# Side-chain swaps in a minibinder against an L,D-transpeptidase domain

The starting design was a 63-residue minibinder with two helices and an N-terminal loop, modelled against an L,D-TPase catalytic domain-containing protein from Gammaproteobacteria.

Target: MSRLRRGCAGLLCLLLTGLAAAEAPERPPVWLRVDTDRLELHVMHNGERLRTYDNIAIGRYGTTTAKRAGDGMTPLGEFHIVRIAPRTDFHRFYGLDYPNLAHARAGLQAGRITATQFERIRQALQRGIEPPQHTALGGYIGIHGLGDGDPAVHADFNWTEGCIALTNEQVDDLAQWIDKGVRVVIE

Starting binder: MKKEKKELSDKNLKDYKEYVKIHKFLKKKLKEAEEKGSSDAEIIQDMIILYHLAHRAAIKANQ

Predicted starting complex, target first:
Amino acid sequence: MSRLRRGCAGLLCLLLTGLAAAEAPERPPVWLRVDTDRLELHVMHNGERLRTYDNIAIGRYGTTTAKRAGDGMTPLGEFHIVRIAPRTDFHRFYGLDYPNLAHARAGLQAGRITATQFERIRQALQRGIEPPQHTALGGYIGIHGLGDGDPAVHADFNWTEGCIALTNEQVDDLAQWIDKGVRVVIE
Amino acid sequence: MKKEKKELSDKNLKDYKEYVKIHKFLKKKLKEAEEKGSSDAEIIQDMIILYHLAHRAAIKANQ
Repeated sequence: MSRLRRGCAGLLCLLLTGLAAAEAPERPPVWLRVDTDRLELHVMHNGERLRTYDNIAIGRYGTTTAKRAGDGMTPLGEFHIVRIAPRTDFHRFYGLDYPNLAHARAGLQAGRITATQFERIRQALQRGIEPPQHTALGGYIGIHGLGDGDPAVHADFNWTEGCIALTNEQVDDLAQWIDKGVRVVIE
Repeated sequence: MKKEKKELSDKNLKDYKEYVKIHKFLKKKLKEAEEKGSSDAEIIQDMIILYHLAHRAAIKANQ
């Protein structure tokens, strides 16, 4: 009785099922580099550029190390993907853990957020979840497409309020690399 | 050769946001009219083209 329950057939089926699932293609571990001077987004692995997306758009007023709600600027720094929304008004949206600790510290030091708000941001970042999105620092920063936007405006202007915009086709192609926790460096 | 992008002016940002909203609405109405076989589909398509042209002209005029 115990030999039949330990039979090779049962173990072989579990191994084959596990091997089939493990044989599904895995993407290499990547991080994203946003070059705000060149207006490019690079998919990086082991120092190699696996993909480059040009013609990105950023905040209409450029970049900042101390972003505020409504300033029209893209936050510089290190972030991680914490939200993936595959059907939005901007086609796709890959949300970042903005504010990060650097922006939160700047906001606290400038008196724009309270110590209680700072601590809530810090705790969310420590837990790897989306921080509070409705403080004076703003929120809802991510990488997204155009949706029904005009590609000619995108090609000629930085038009966002702080997000990184790609074409709809580019953000679809980017999806193959996106997972929660992917590091994104905006520089 | 990397193309520099200009700042979209405050006025054009407001107009662009409104254009995107209405363009999306008109495309939804076009799809609905096409699914019904309604003759309104042709009119809605003409409105989309005209609105797009007006939007492009406004961006140019106000930038």

The binder's loop ran along target residues 154–158, with backbone hydrogen bonds from binder K6 and L8. Helix 1 stretched from target R60 and Y61 past W159 to an acidic patch around D148 and D150, while helix 2 reached target D150 and F157.

All structures and binding outcomes here are predictions, with no experimental affinity data behind them. Each candidate was compared with the reference, the best design up to that point.

## K5N

With K5N made, predicted recognition of the target deteriorated sharply. Binder K5 had lain against target L39 and residues 155–158, hydrogen bonding to N55 and the backbones of N55, I56 and H154. The candidate could not be placed reliably. Asparagine is probably too short to span this site and has no charged amine to offer backbone carbonyls.

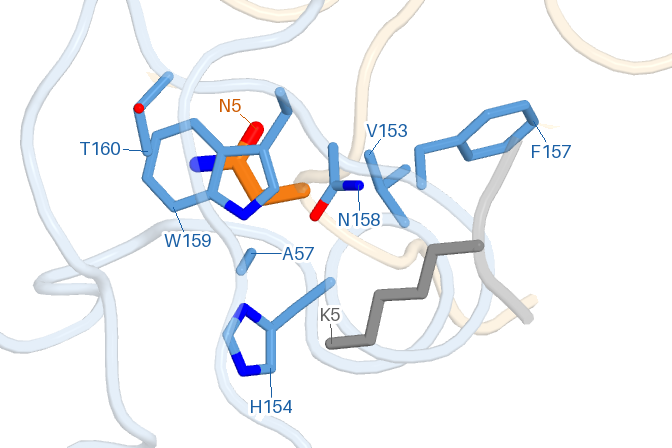
K5N laid onto the earlier pose, with the old side chain gray, the new one orange and target residues, including H154, F157 and N158, blue. Dashes in these pictures mark polar contacts in a single prediction; the text follows the consensus of the predictions, so the two can differ.

## Y19K

In the Y19K variant, predicted recognition was far poorer. Binder Y19, in helix 1, had only grazed target D150, and with lysine the binding mode became uncertain. A positive charge might seem suited to this acidic patch, and so faint an original contact does not explain the loss.

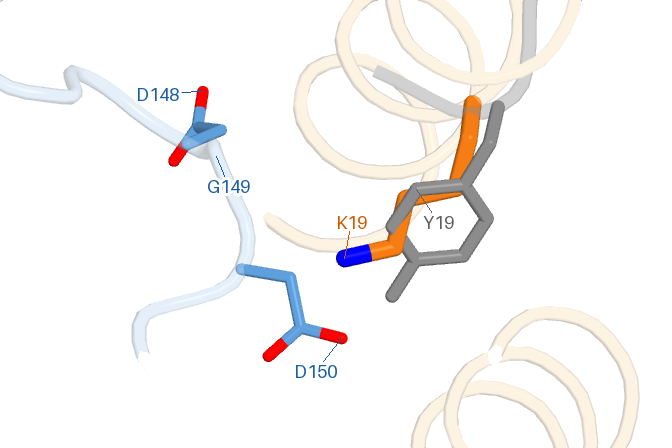
Y19K with target D148, G149 and D150.

## E7D

The E7D variant was predicted to engage the target less strongly than the reference. Binder E7, in the loop, had rested against target Y61, whereas the candidate had no dependable pose. Aspartate holds the same charge closer to the backbone, which may suit this loop poorly.

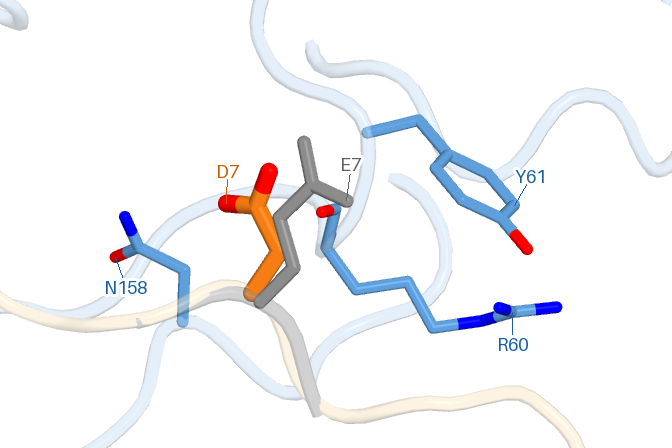
E7D with target R60, Y61 and N158.

## Q63F

Engineered into the reference, Q63F loosened predicted binding. The binder's C-terminal Q63 had leaned on target F157. Phenylalanine could in principle stack there, but the modelled complex was too uncertain to show what it did.

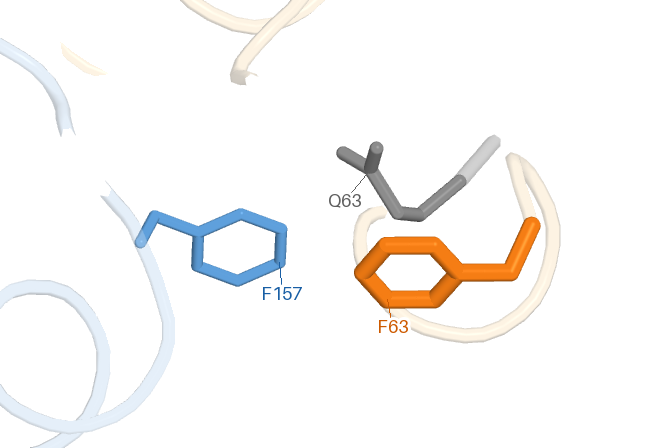
Q63F with target F157.

## V20A

With V20A made, predicted recognition continued about unaltered, and the reference stayed. Binder V20 had covered target D148 and G149, while alanine reached only D148. Binder Y16 lost its hydrogen bond to the target D150 backbone, but gains elsewhere, including a hydrogen bond from binder H23 to target D148, may have compensated.

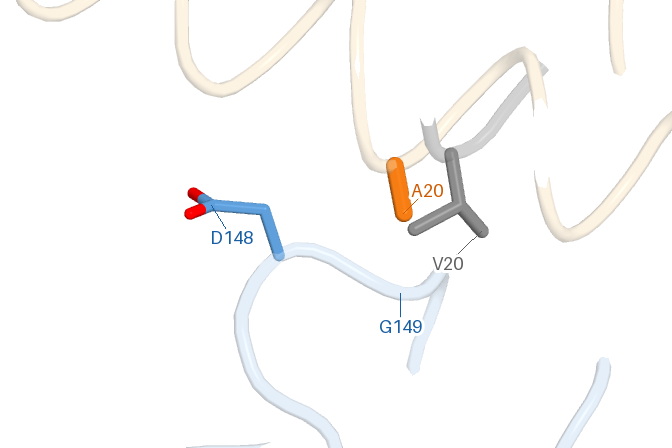
V20A with target D148 and G149.

## Y19V

In the Y19V variant, predicted recognition was poorer. Replacing the tyrosine that brushed target D150 with a smaller, β-branched residue left no trustworthy pose. As with lysine, the missing ring may have mattered for supporting nearby binder side chains.

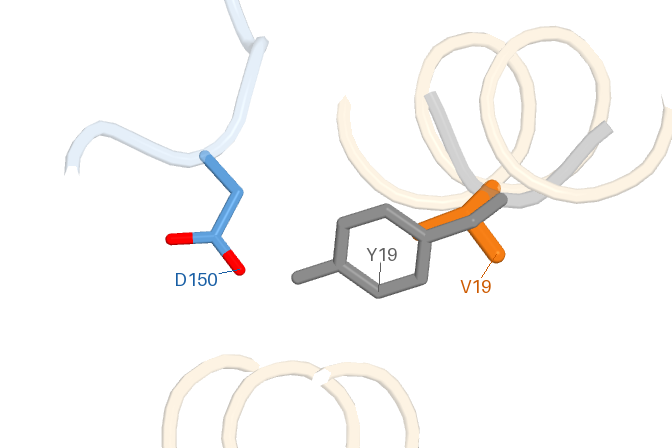
Y19V with target D150.

## E7A

The E7A variant was predicted to engage the target far more strongly than the reference, and it became the new reference. Glutamate had touched target Y61, whereas alanine sat against target R60. Binder K3 gained a backbone hydrogen bond to target D37 and contact with R38, and binder L8 reached target V153, although binder K5 no longer lay against N55. Taken with E7D, this suggests that the loop settled better without an acid here.

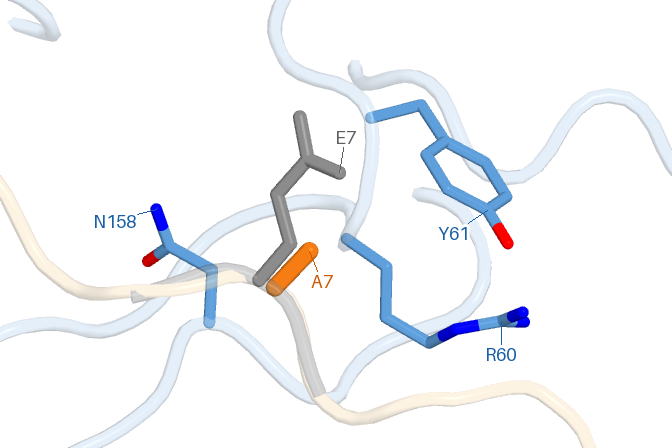
E7A with target R60, Y61 and N158.

## Y16D

Engineered into the new reference, Y16D greatly loosened predicted binding. Binder Y16 had nestled among target G149, D150, V153 and W159 and hydrogen bonded to the D150 backbone. No reliable placement emerged with aspartate, which presumably left the hydrophobic surface uncovered and put a like charge near target D150.

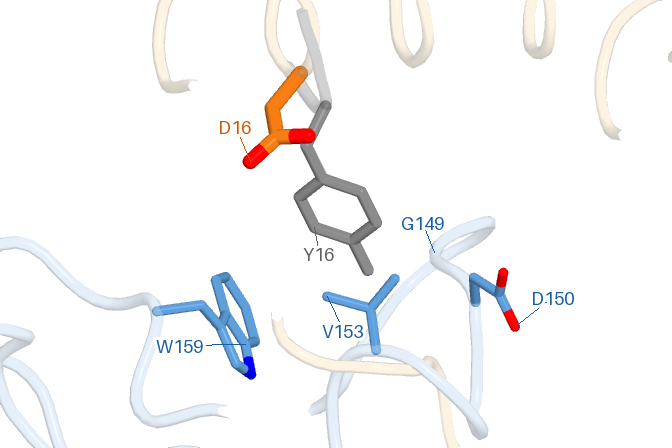
Y16D laid onto the earlier pose, with target G149, D150, V153 and W159.

## H55I

With H55I made, predicted recognition stayed much the same, and the swap was not kept. Binder H55, in helix 2, had hydrogen bonded to target D150, while isoleucine made no lasting contact. Binder H52 now met D150, and binder K2, A7 and L8 each gave up some contact. The histidine's hydrogen bond therefore appeared dispensable.

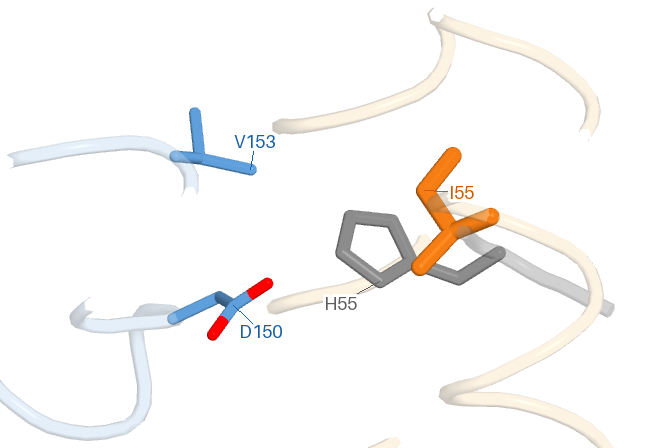
H55I with target D150 and V153.

## Y16M

In the Y16M variant, predicted recognition was far poorer. Methionine kept the contact with target W159 but lost those with G149, D150 and V153, along with the hydrogen bond. Binder V20, H23 and K24 also lost contacts at target D148 and G149, despite gains by binder L13 and I59 elsewhere. Hydrophobicity alone seemed unable to replace tyrosine's broad ring and hydroxyl.

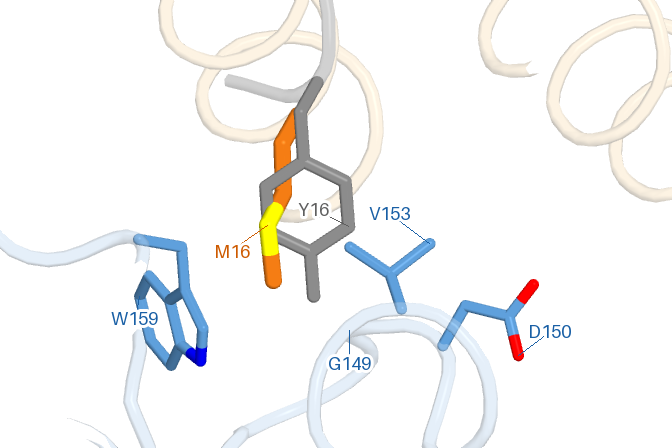
Y16M with target G149, D150, V153 and W159.

## H55N

The H55N variant was predicted to engage the target less strongly than the reference. Asparagine only skimmed target D150 and V153, and binder L8 lost V153. Isoleucine had been tolerated with the same loss and no hydrogen bond either, so asparagine's weaker helix propensity is a possible cause.

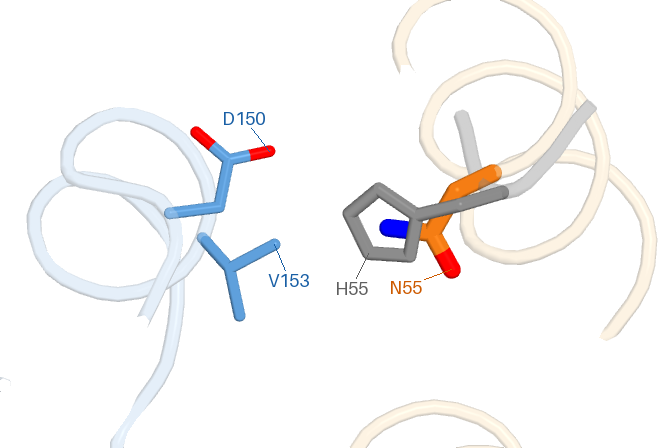
H55N with target D150 and V153.

## Y19N

Engineered into the reference, Y19N loosened predicted binding. Tyrosine had lightly touched target D148 and D150, while asparagine held no contact. Binder H52 reached target D150, but binder Y16 lost its hold on that residue and V20 lost target G149. This fitted the idea that binder Y19 helped position its neighbours.

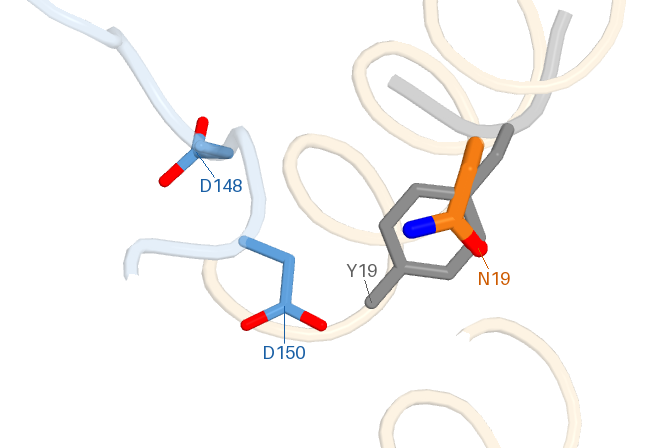
Y19N with target D148 and D150.

## L13A

With L13A made, predicted recognition was essentially unchanged, so leucine stayed. Both side chains lay against target R60, suggesting that this helix 1 position needed little bulk. In the loop, binder K3 let go of target D37 and R38, and binder K5 traded contact with target N158 for N55.

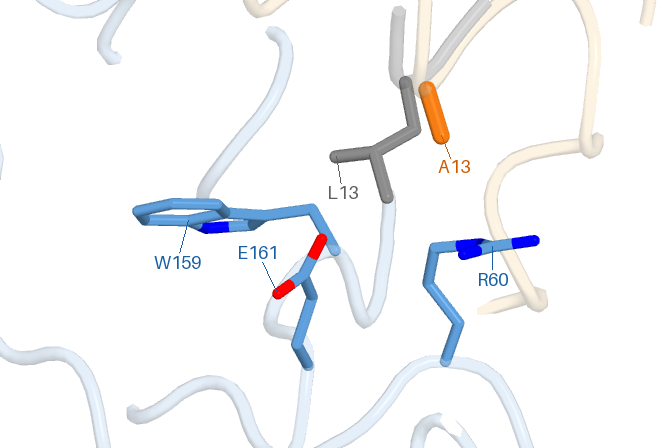
L13A with target R60, W159 and E161.

## H52Y

In the H52Y variant, predicted recognition was better, and this candidate became the reference, with E7A retained. Binder H52, in helix 2, had scarcely reached target D150. Tyrosine both lay against it and hydrogen bonded to it, probably because the longer side chain brought a hydroxyl within range. The gain came despite binder H23 losing its hydrogen bond to the target D148 backbone.

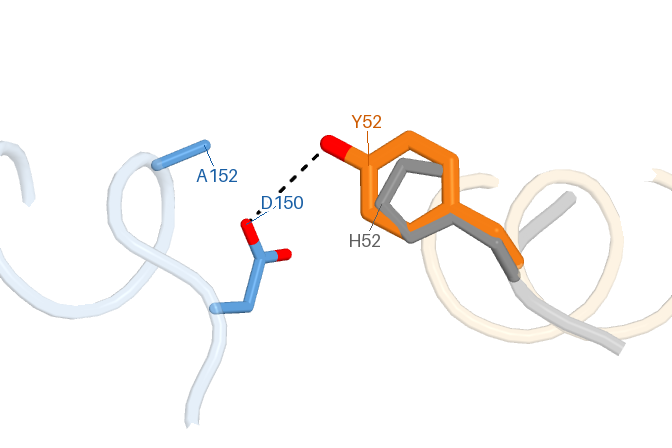
H52Y with target D150 and A152.

## A58L

The A58L variant was predicted to engage the target about as strongly as the reference and was not adopted. Neither alanine nor leucine at this helix 2 position held any contact with the target, so the added bulk apparently had nothing there to act on.

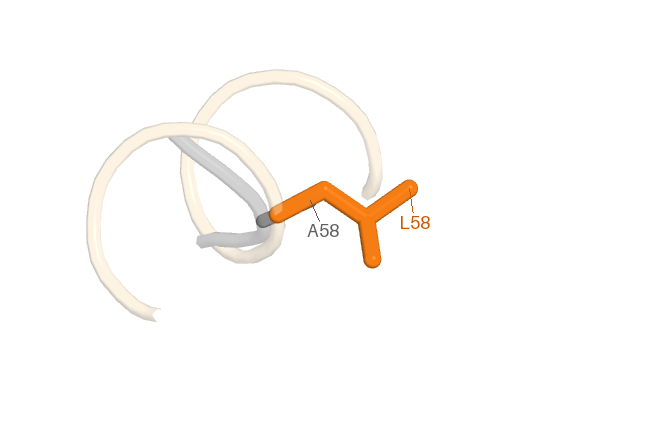
A58L, with no target residue close enough to be drawn.

## Y51L

Engineered into the reference, Y51L roughly preserved predicted binding and was not carried forward. Neither side chain at this helix 2 position made lasting contact with the target. Binder H23 regained its bond to the target D148 backbone and binder I59 reached target V153, without a clear benefit.

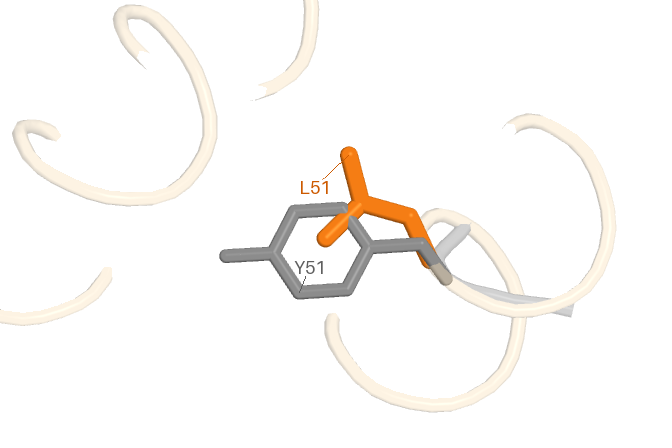
Y51L, with no target residue close enough to be drawn.

## V20L

With V20L made, predicted recognition deteriorated, and valine stayed. Where valine had sat snugly on target D148 and G149, leucine only brushed them, and binder K24 lost its close contact with D148. Since alanine had been tolerated earlier, the longer side chain probably fitted poorly against this target loop.

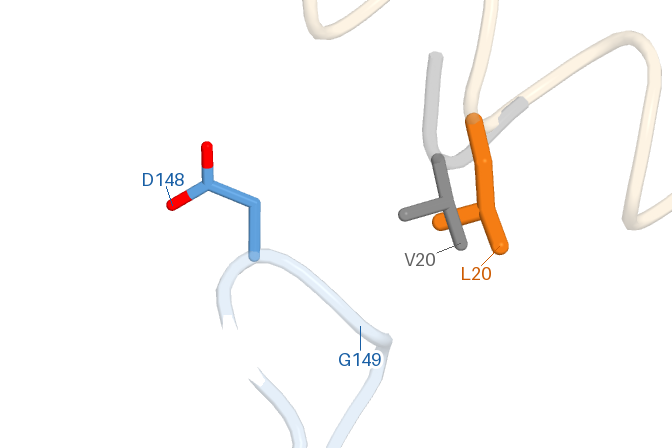
V20L with target D148 and G149.

## The final design

The best design carried E7A/H52Y. It had a confidently modelled interface and was predicted to bind far better than the start.

Final binder: MKKEKKALSDKNLKDYKEYVKIHKFLKKKLKEAEEKGSSDAEIIQDMIILYYLAHRAAIKANQ

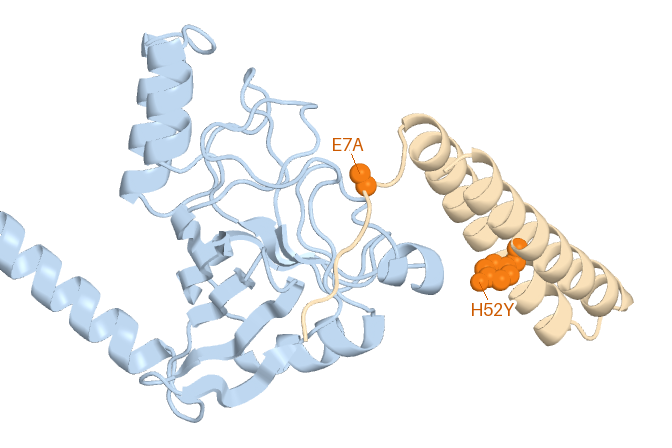
The final complex, with the target pale blue, the binder pale orange and the side chains changed by E7A/H52Y as orange spheres.

## What the target wants from a binder

The predictions favored a long, basic lysine at binder position 5, reaching the target backbone at N55, I56 and H154, and a tyrosine at 16, covering target V153 and W159 and bonding to the D150 backbone. The backbone hydrogen bonds of binder K6 and L8 persisted in the final model, as did salt bridges from binder D10, K17, K24 and K27 to target R60, E161, D89 and D148, respectively, though none of these binder residues was swapped.

Around that core, the models preferred alanine to an acid at binder position 7, tyrosine at 52 to reach target D150, tyrosine at 19 despite its slight contact, and a small side chain at 20. They tolerated the swaps tried at 13, 51 and 58, and isoleucine at 55. They disfavored asparagine at 5 or 55, aspartate or methionine at 16, every replacement tried at 19, leucine at 20 and phenylalanine at 63.